# Shaping an antibody interface against a DUF3606 protein

The target was a small bacterial protein containing a DUF3606 domain. Its binding site was mostly helical, mixing aromatic and aliphatic side chains with charged ones, and was bordered by loops.

Target sequence: MTFHQQEKTMPDDLSNRGGQDRSRINVNEEHEVRYWTEALGVDEETLRKAVAEAGTSAEAVRTFLGKQ

The binder was an antibody Fv with this starting sequence: VH: QVQLVQSGAEVKKPGASVKVSCKGSGYTFTDYLMHWVRQAPGQRLEWIGEIAPSTGKTKYNQKFKGRVTLTVDISASTAYMELSSLRSEDTAVYYCARFTPSGSFDIWGQGTLVTVSS VL: DVVMTQSPLSLPVTPGEPASISCRSSQSLLDSEGYTSLNWYLQKPGQSPQLLIYGVSKRASGVPDRFSGSGSGTDFTLKISRVEAEDVGVYYCMQHLYSPFTFGQGTKVEIK

In silico complex, binder last:
């Protein structure tokens, strides 16, 4: 069984920078918390837990929450 | 390339309804709130409401109480605004605009002129 | 509703000269975490509005650095350090802290 260490040397694709705020959730910014609680239909506590468990990807958070 | 493309101009009689479409492309449709804003001739921009595409949840400007319905078709990446019981003062250009997590309308549709006249 | 009041409503300028637009809100736009929900948009003749400034002072992607925003609480300013011909149009401030979102009356900037 080979563990992938190679992923550590590759930064995220910078070509997605125009979409990075759209695909990443920053719970340290209150205006983003207001935005994402509304966009995902959840309260702040639920949002913070989802980010803690699934990471900052908006897609991963939606999947964790069972949203589309 | 991120863009919002709206349906074409409409001419309506008072009392009718209009449904304007707004197709998004080049981005993840469900990551962004979709808003609708109108501008009557010579007037300021006026917010109509918003919809969260992932849930279908809406908020409306109370000025339009009971006359506006916002919907989405996620599979088509398309938002819709329906305005009923049209009046002459509803003559305006109607815009869709996506709202970002950073708190702005960064992309707007080209606008749809709705003319209400007898 | 939060009333947004702009001045002047008409602003003729000579190319190369500075321009300054004031926007005042009827309520503070500062939230409890320090974000101020004030944006500026430009609507060029015959076009849709376009974002210039968000969060009072942050320039949107592609907006030249001759545009700057400042202010706090209820009192905000957009400045154009050197007006160019392509800057003509109507400038709107907008608040998005309170529902409904509301816009100022607009300031028409034109070349004299």

Residues are numbered sequentially along each chain, not by an antibody convention. All structures and binding effects described here were predicted by computation, not measured. Each step altered the parent sequence, meaning the best design up to that point.

## The central helix and its flanks

Step 1 combined heavy-chain Pro101Val with light-chain Tyr35Phe, and the predicted effect was negative. The proline had rested against target Glu32, Tyr35 and Trp36, and the light-chain tyrosine against target His31. The variant could not be placed reliably. Losing either the rigid proline ring or the tyrosine hydroxyl may have mattered.

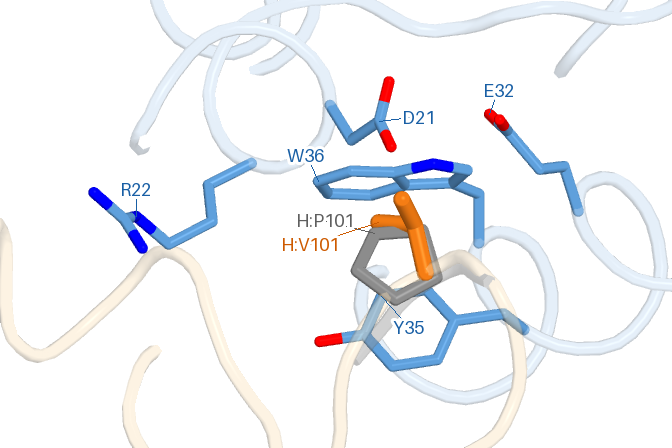
Heavy-chain Pro101Val is overlaid on the parent pose near target Glu32, Tyr35 and Trp36, with the old side chain gray, the new one orange and target residues blue. Dashes in these pictures mark polar contacts in a single prediction; the text counts only contacts that most of the models share.

In step 2, heavy-chain Leu33Phe and Asp106Lys gave a poorer predicted binder. The leucine had touched target Tyr35, Glu38 and Ala39, while the aspartate had no consistent partner on the target. Without a dependable pose, the effects of added bulk and reversed charge remained unresolved.

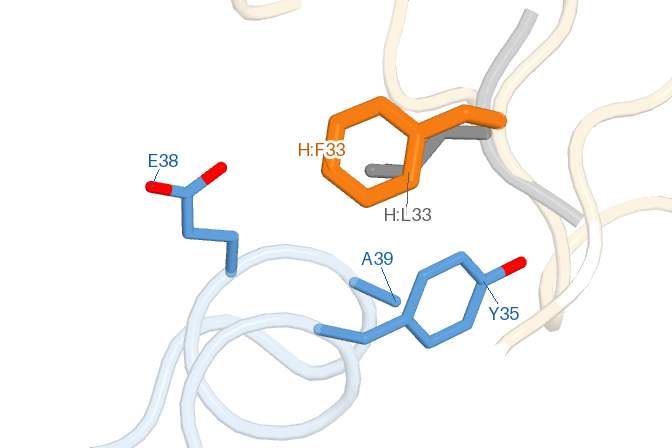
Heavy-chain Leu33Phe is shown with target Tyr35, Glu38 and Ala39.

Heavy-chain Glu50Ala, in step 3, underperformed in silico. The glutamate had lain near target Glu38, so removing it might have relieved repulsion, yet the variant's binding mode was uncertain. The contacts did not explain this result.

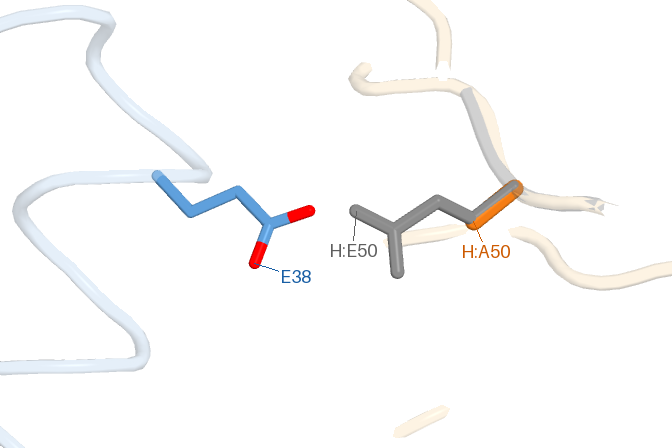
Heavy-chain Glu50Ala is overlaid on the parent pose beside target Glu38.

Step 4 paired heavy-chain Ser54Phe with Phe99Leu and produced a better predicted binder. The serine had hydrogen-bonded to the backbone of target Ala39, whereas the new ring lay against target Leu40 and Arg62. Heavy-chain Leu99 kept a backbone hydrogen bond to target Tyr35 and added packing against it. The pose shifted, separating heavy-chain Thr30 from target Gln68. Greater nonpolar burial plausibly helped, although neither replacement could be credited alone. Both entered the parent sequence.

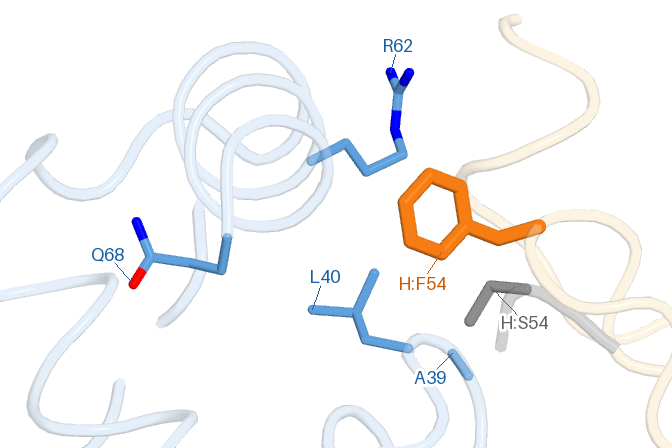
Heavy-chain Ser54Phe is shown with target Ala39, Leu40, Arg62 and Gln68.

## The heavy-chain loops around target Tyr35 and Arg62

In step 5, heavy-chain Thr30Asn and Ile107Thr left predicted binding about the same. In the current parent, heavy-chain Thr30 hydrogen-bonded to target Arg62; asparagine simply leaned against it. Heavy-chain Asp31 lost its backbone hydrogen bond to target Tyr35 as the pose moved, and heavy-chain position 107 had no stable contact before or after. Neither replacement was kept.

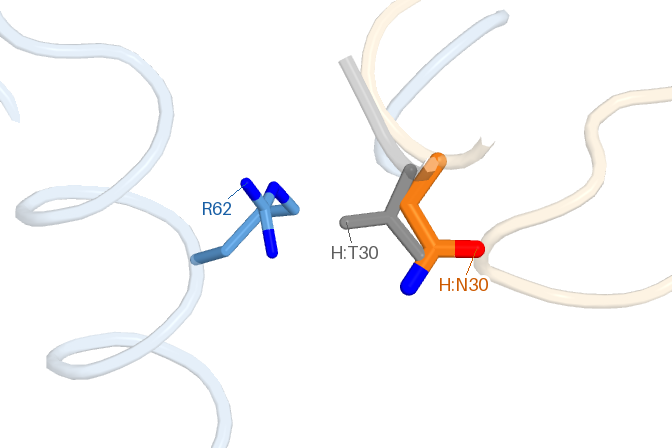
Heavy-chain Thr30Asn appears beside target Arg62.

Step 6 tested heavy-chain Leu33Phe alone, and the predicted effect was neutral. The ring still covered target Tyr35, Glu38 and Ala39, but the backbone hydrogen bond to that tyrosine disappeared. Heavy-chain Thr55 reached target Leu40, while heavy-chain Ala52, Lys59 and Leu99 lost packing. The larger residue seemed to redistribute contacts without net benefit, and leucine stayed.

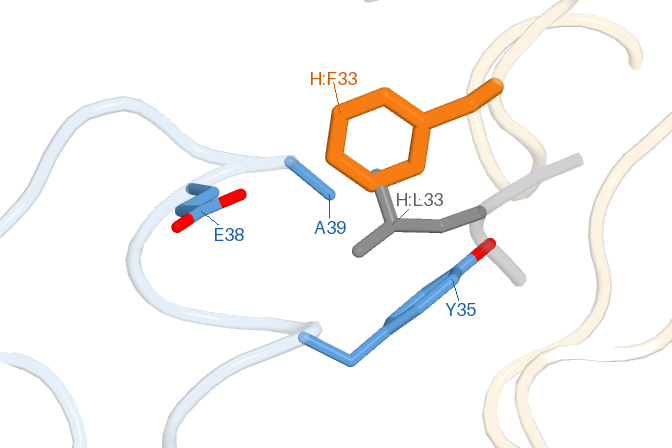
Heavy-chain Leu33Phe appears against target Tyr35, Glu38 and Ala39.

With heavy-chain Thr30Asp and Pro101Tyr, the step 7 variant was expected to be a weaker binder. These positions had supplied the hydrogen bond to target Arg62 and packing against target Glu32, Tyr35 and Trp36. Aspartate can pair with arginine, but no trustworthy pose emerged to show such a pairing.

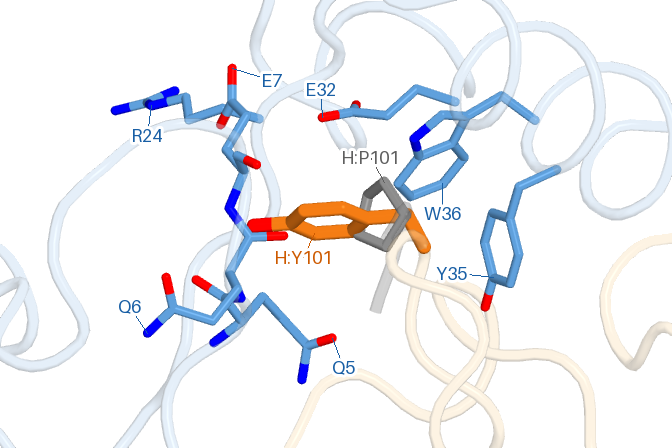
Heavy-chain Pro101Tyr is shown near target Arg24, Glu32, Tyr35 and Trp36.

Step 8, heavy-chain Thr30Lys with Pro101Ile, had a strongly negative predicted effect. The same parent contacts were at stake, and no clear binding mode resulted. Lysine may have repelled target Arg62, or isoleucine may have changed the shape of CDR-H3.

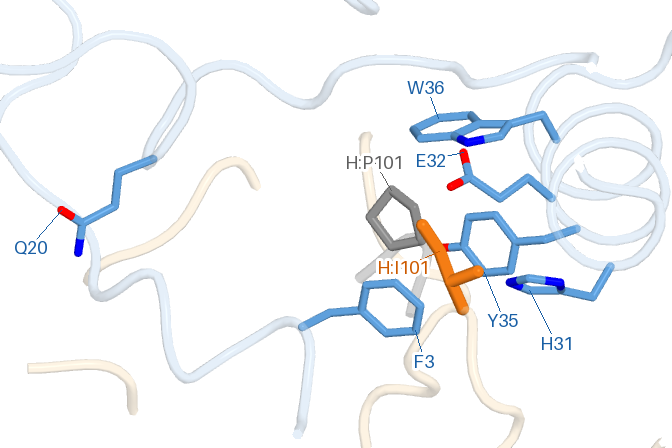
Heavy-chain Pro101Ile is shown near target His31, Glu32, Tyr35 and Trp36.

Heavy-chain Tyr32Glu and Pro101Ile made a far poorer predicted binder in step 9. The heavy-chain tyrosine had only grazed target Tyr35, and the variant could not be positioned with confidence. The recurring loss of proline was suspect, but it had not been tested alone.

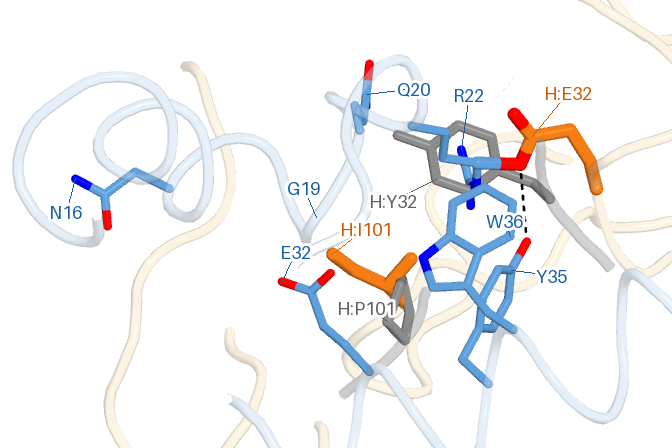
Heavy-chain Pro101Ile and Tyr32Glu appear near target Arg22, Glu32, Tyr35 and Trp36.

Step 10 introduced heavy-chain Phe54Pro and Asp106Leu, which together underperformed in silico. Proline removed the ring that had covered target Leu40 and Arg62, and no reliable pose remained. The aspartate lacked a lasting target contact but might have supported CDR-H3, so either replacement could have been responsible.

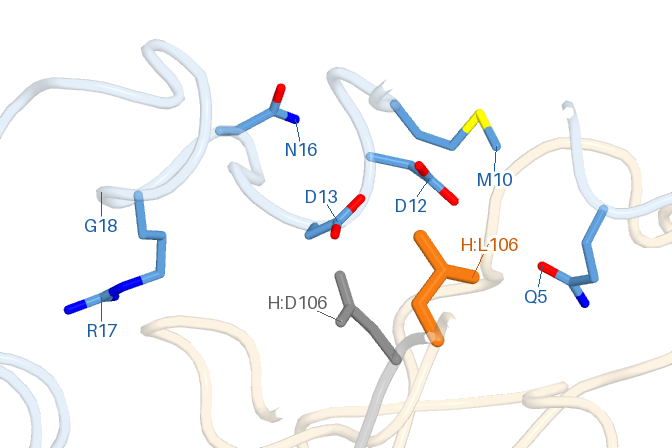
Heavy-chain Asp106Leu is shown with target Asp12, Asp13, Asn16 and Arg17.

In step 11, heavy-chain Leu33Phe with Pro101Ile roughly matched the parent sequence in silico. Isoleucine met target His31, Glu32 and Tyr35 but not Trp36, while phenylalanine retained the leucine's packing partners. In the shifted pose, heavy-chain Thr100 hydrogen-bonded to target Asp13 and heavy-chain Thr55 touched target Leu40. Heavy-chain positions 33 and 99 lost their backbone hydrogen bonds to target Tyr35, and heavy-chain Ala52 and Lys59 lost packing. Proline therefore appeared replaceable in this setting, perhaps through compensating contacts, but the pair was not adopted.

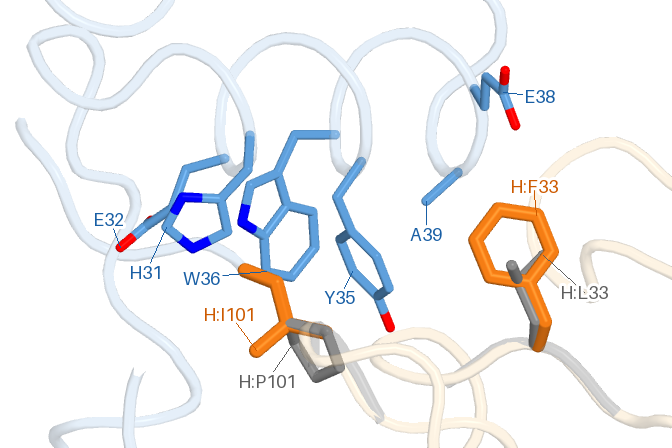
Heavy-chain Pro101Ile and Leu33Phe appear near target His31, Tyr35, Trp36 and Glu38, with the parent overlaid on the new pose.

Heavy-chain Asp31Gln made little predicted difference in step 12. The aspartate's salt bridge to target Arg62 and backbone hydrogen bond to target Tyr35 gave way to packing on target Ala58 and Arg62, with a hydrogen bond to the latter. The exchange seemed even, and aspartate was retained.

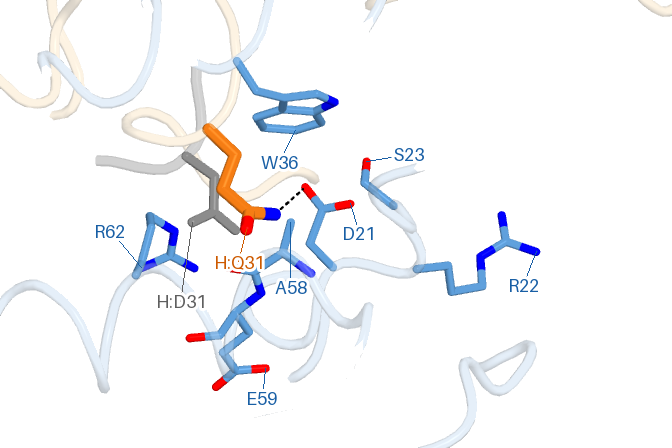
Heavy-chain Asp31Gln is shown with target Ser23, Trp36, Ala58 and Arg62.

## The light-chain loops and the interface rim

Step 13, light-chain Asp31Phe, had a strongly positive predicted effect. The aspartate had formed a salt bridge with target Arg34; phenylalanine instead spread across target Glu30, His31 and Arg34. The pose adjusted, and light-chain Leu97 gained a backbone hydrogen bond to that arginine. Charged side chains also offer carbon-rich surfaces, and covering them may have been worth more than an ion pair competing with water. This replacement joined the parent sequence.

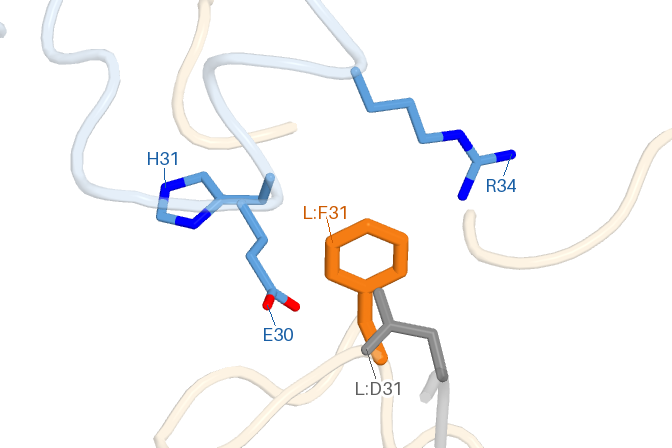
Light-chain Asp31Phe appears with target Glu30, His31 and Arg34.

Heavy-chain Gly26His and Pro101Ile, in step 14, were expected to give a much weaker binder. The glycine had brushed target Gly18, Gly19 and Gln20, while the proline had nestled against target Glu32, Tyr35 and Trp36. Both residue types have unusual backbone preferences, so loop distortion was possible, though the pose was too uncertain to tell.

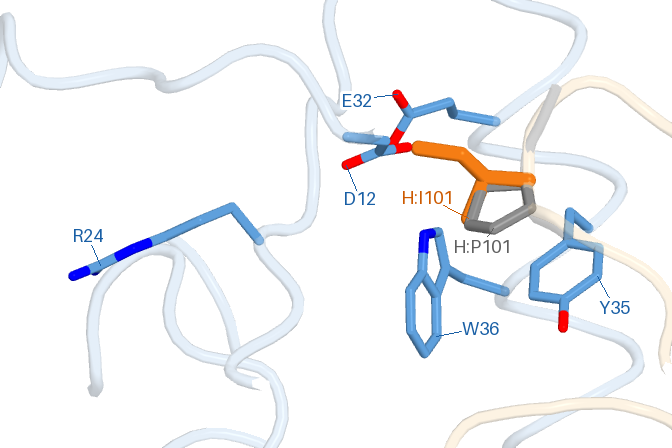
Heavy-chain Pro101Ile is overlaid on the parent pose near target Glu32, Tyr35 and Trp36.

Light-chain Ser61Thr left predicted binding essentially unchanged in step 15. Although the pose moved, neither residue engaged the target consistently, and serine stayed.

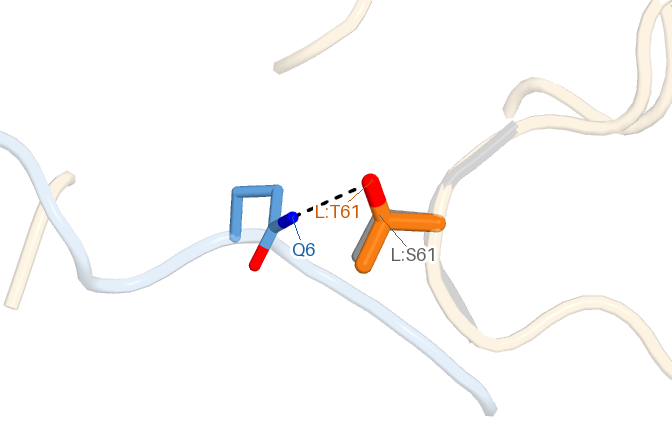
Light-chain Ser61Thr is shown with target Gln6, with the parent overlaid on the new pose.

Step 16 combined light-chain Phe31Glu and Leu97Asp, yielding a poorer predicted binder. Glutamate kept none of the ring's contacts with target Glu30, His31 and Arg34. Aspartate only skimmed that arginine, where the leucine backbone had made a hydrogen bond. Nearby negative charge apparently could not make up for these losses.

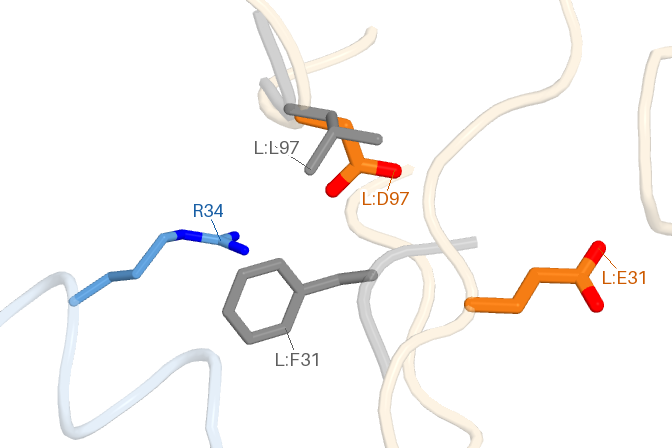
Light-chain Phe31Glu and Leu97Asp appear near target Arg34, with the parent overlaid on the new pose.

## CDR-H1 between the target loop and helices

In step 17, heavy-chain Thr30Leu with Leu33Ile outperformed the parent sequence in silico. Leucine traded the hydrogen bond to target Arg62 for packing against it. Isoleucine preserved the backbone hydrogen bond to target Tyr35 and the contacts with target Tyr35, Glu38 and Ala39. A closer nonpolar fit in the shifted pose may have contributed, from either position. Both replacements were carried forward.

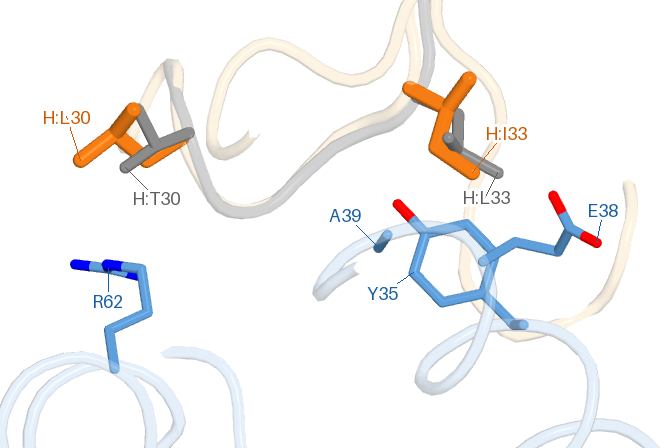
Heavy-chain Leu33Ile and Thr30Leu are shown with target Tyr35, Glu38, Ala39 and Arg62.

Step 18 introduced heavy-chain Leu30Phe and Tyr32Trp, and the predicted effect was sharply negative. Phenylalanine still touched target Arg62, but tryptophan only pressed against target Asp21, to which the tyrosine had hydrogen-bonded. The intervening heavy-chain Asp31 lost its hydrogen bond and packing with target Ser23, along with its backbone hydrogen bond to target Tyr35. The added bulk probably disturbed this polar network.

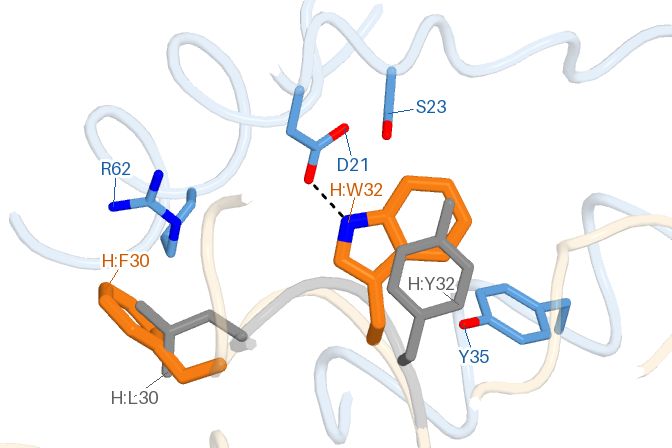
Heavy-chain Tyr32Trp and Leu30Phe appear with target Asp21, Ser23, Tyr35 and Arg62.

## The interface as a whole

The best design came from step 17 and was a far better predicted binder than the start. It carried heavy-chain Thr30Leu, Leu33Ile, Ser54Phe and Phe99Leu, plus light-chain Asp31Phe, and its interface was modelled with confidence.

Final sequence: VH: QVQLVQSGAEVKKPGASVKVSCKGSGYTFLDYIMHWVRQAPGQRLEWIGEIAPFTGKTKYNQKFKGRVTLTVDISASTAYMELSSLRSEDTAVYYCARLTPSGSFDIWGQGTLVTVSS VL: DVVMTQSPLSLPVTPGEPASISCRSSQSLLFSEGYTSLNWYLQKPGQSPQLLIYGVSKRASGVPDRFSGSGSGTDFTLKISRVEAEDVGVYYCMQHLYSPFTFGQGTKVEIK

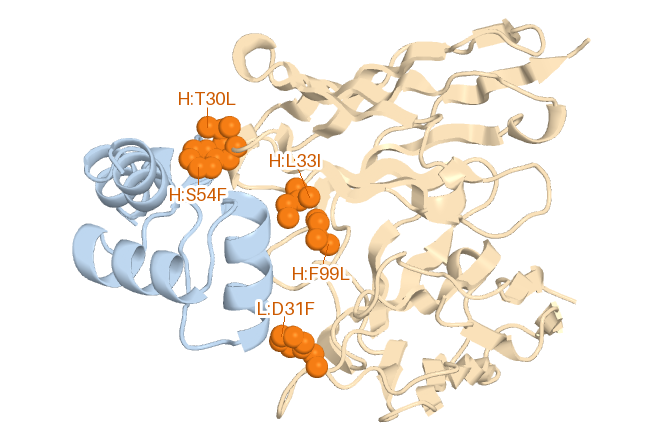
The whole final complex is shown with the target pale blue, the binder pale orange and side chains that differ from the start as orange spheres.

The predictions favored compact nonpolar residues around target Tyr35: heavy-chain Ile33 and Leu99, which also made backbone hydrogen bonds to it, and heavy-chain Pro101. On the flanks they favored broader hydrophobic cover, with light-chain Phe31 over target Glu30, His31 and Arg34, heavy-chain Phe54 over target Leu40 and Arg62, and heavy-chain Leu30 against the same arginine. Only the light-chain gain was traced to a single replacement.

The preferred design also kept polar anchors: heavy-chain Asp31 with target Ser23 and Arg62, heavy-chain Tyr32 with target Asp21, and heavy-chain Lys59 with target Glu38. The predictions argued against trimming heavy-chain Glu50 to alanine despite its like-charged neighbor, enlarging heavy-chain positions 30 and 32 together, or making light-chain positions 31 and 97 both acidic. They also counselled caution in CDR-H3, where every pair replacing heavy-chain Asp106 or Pro101 underperformed except heavy-chain Pro101Ile with Leu33Phe.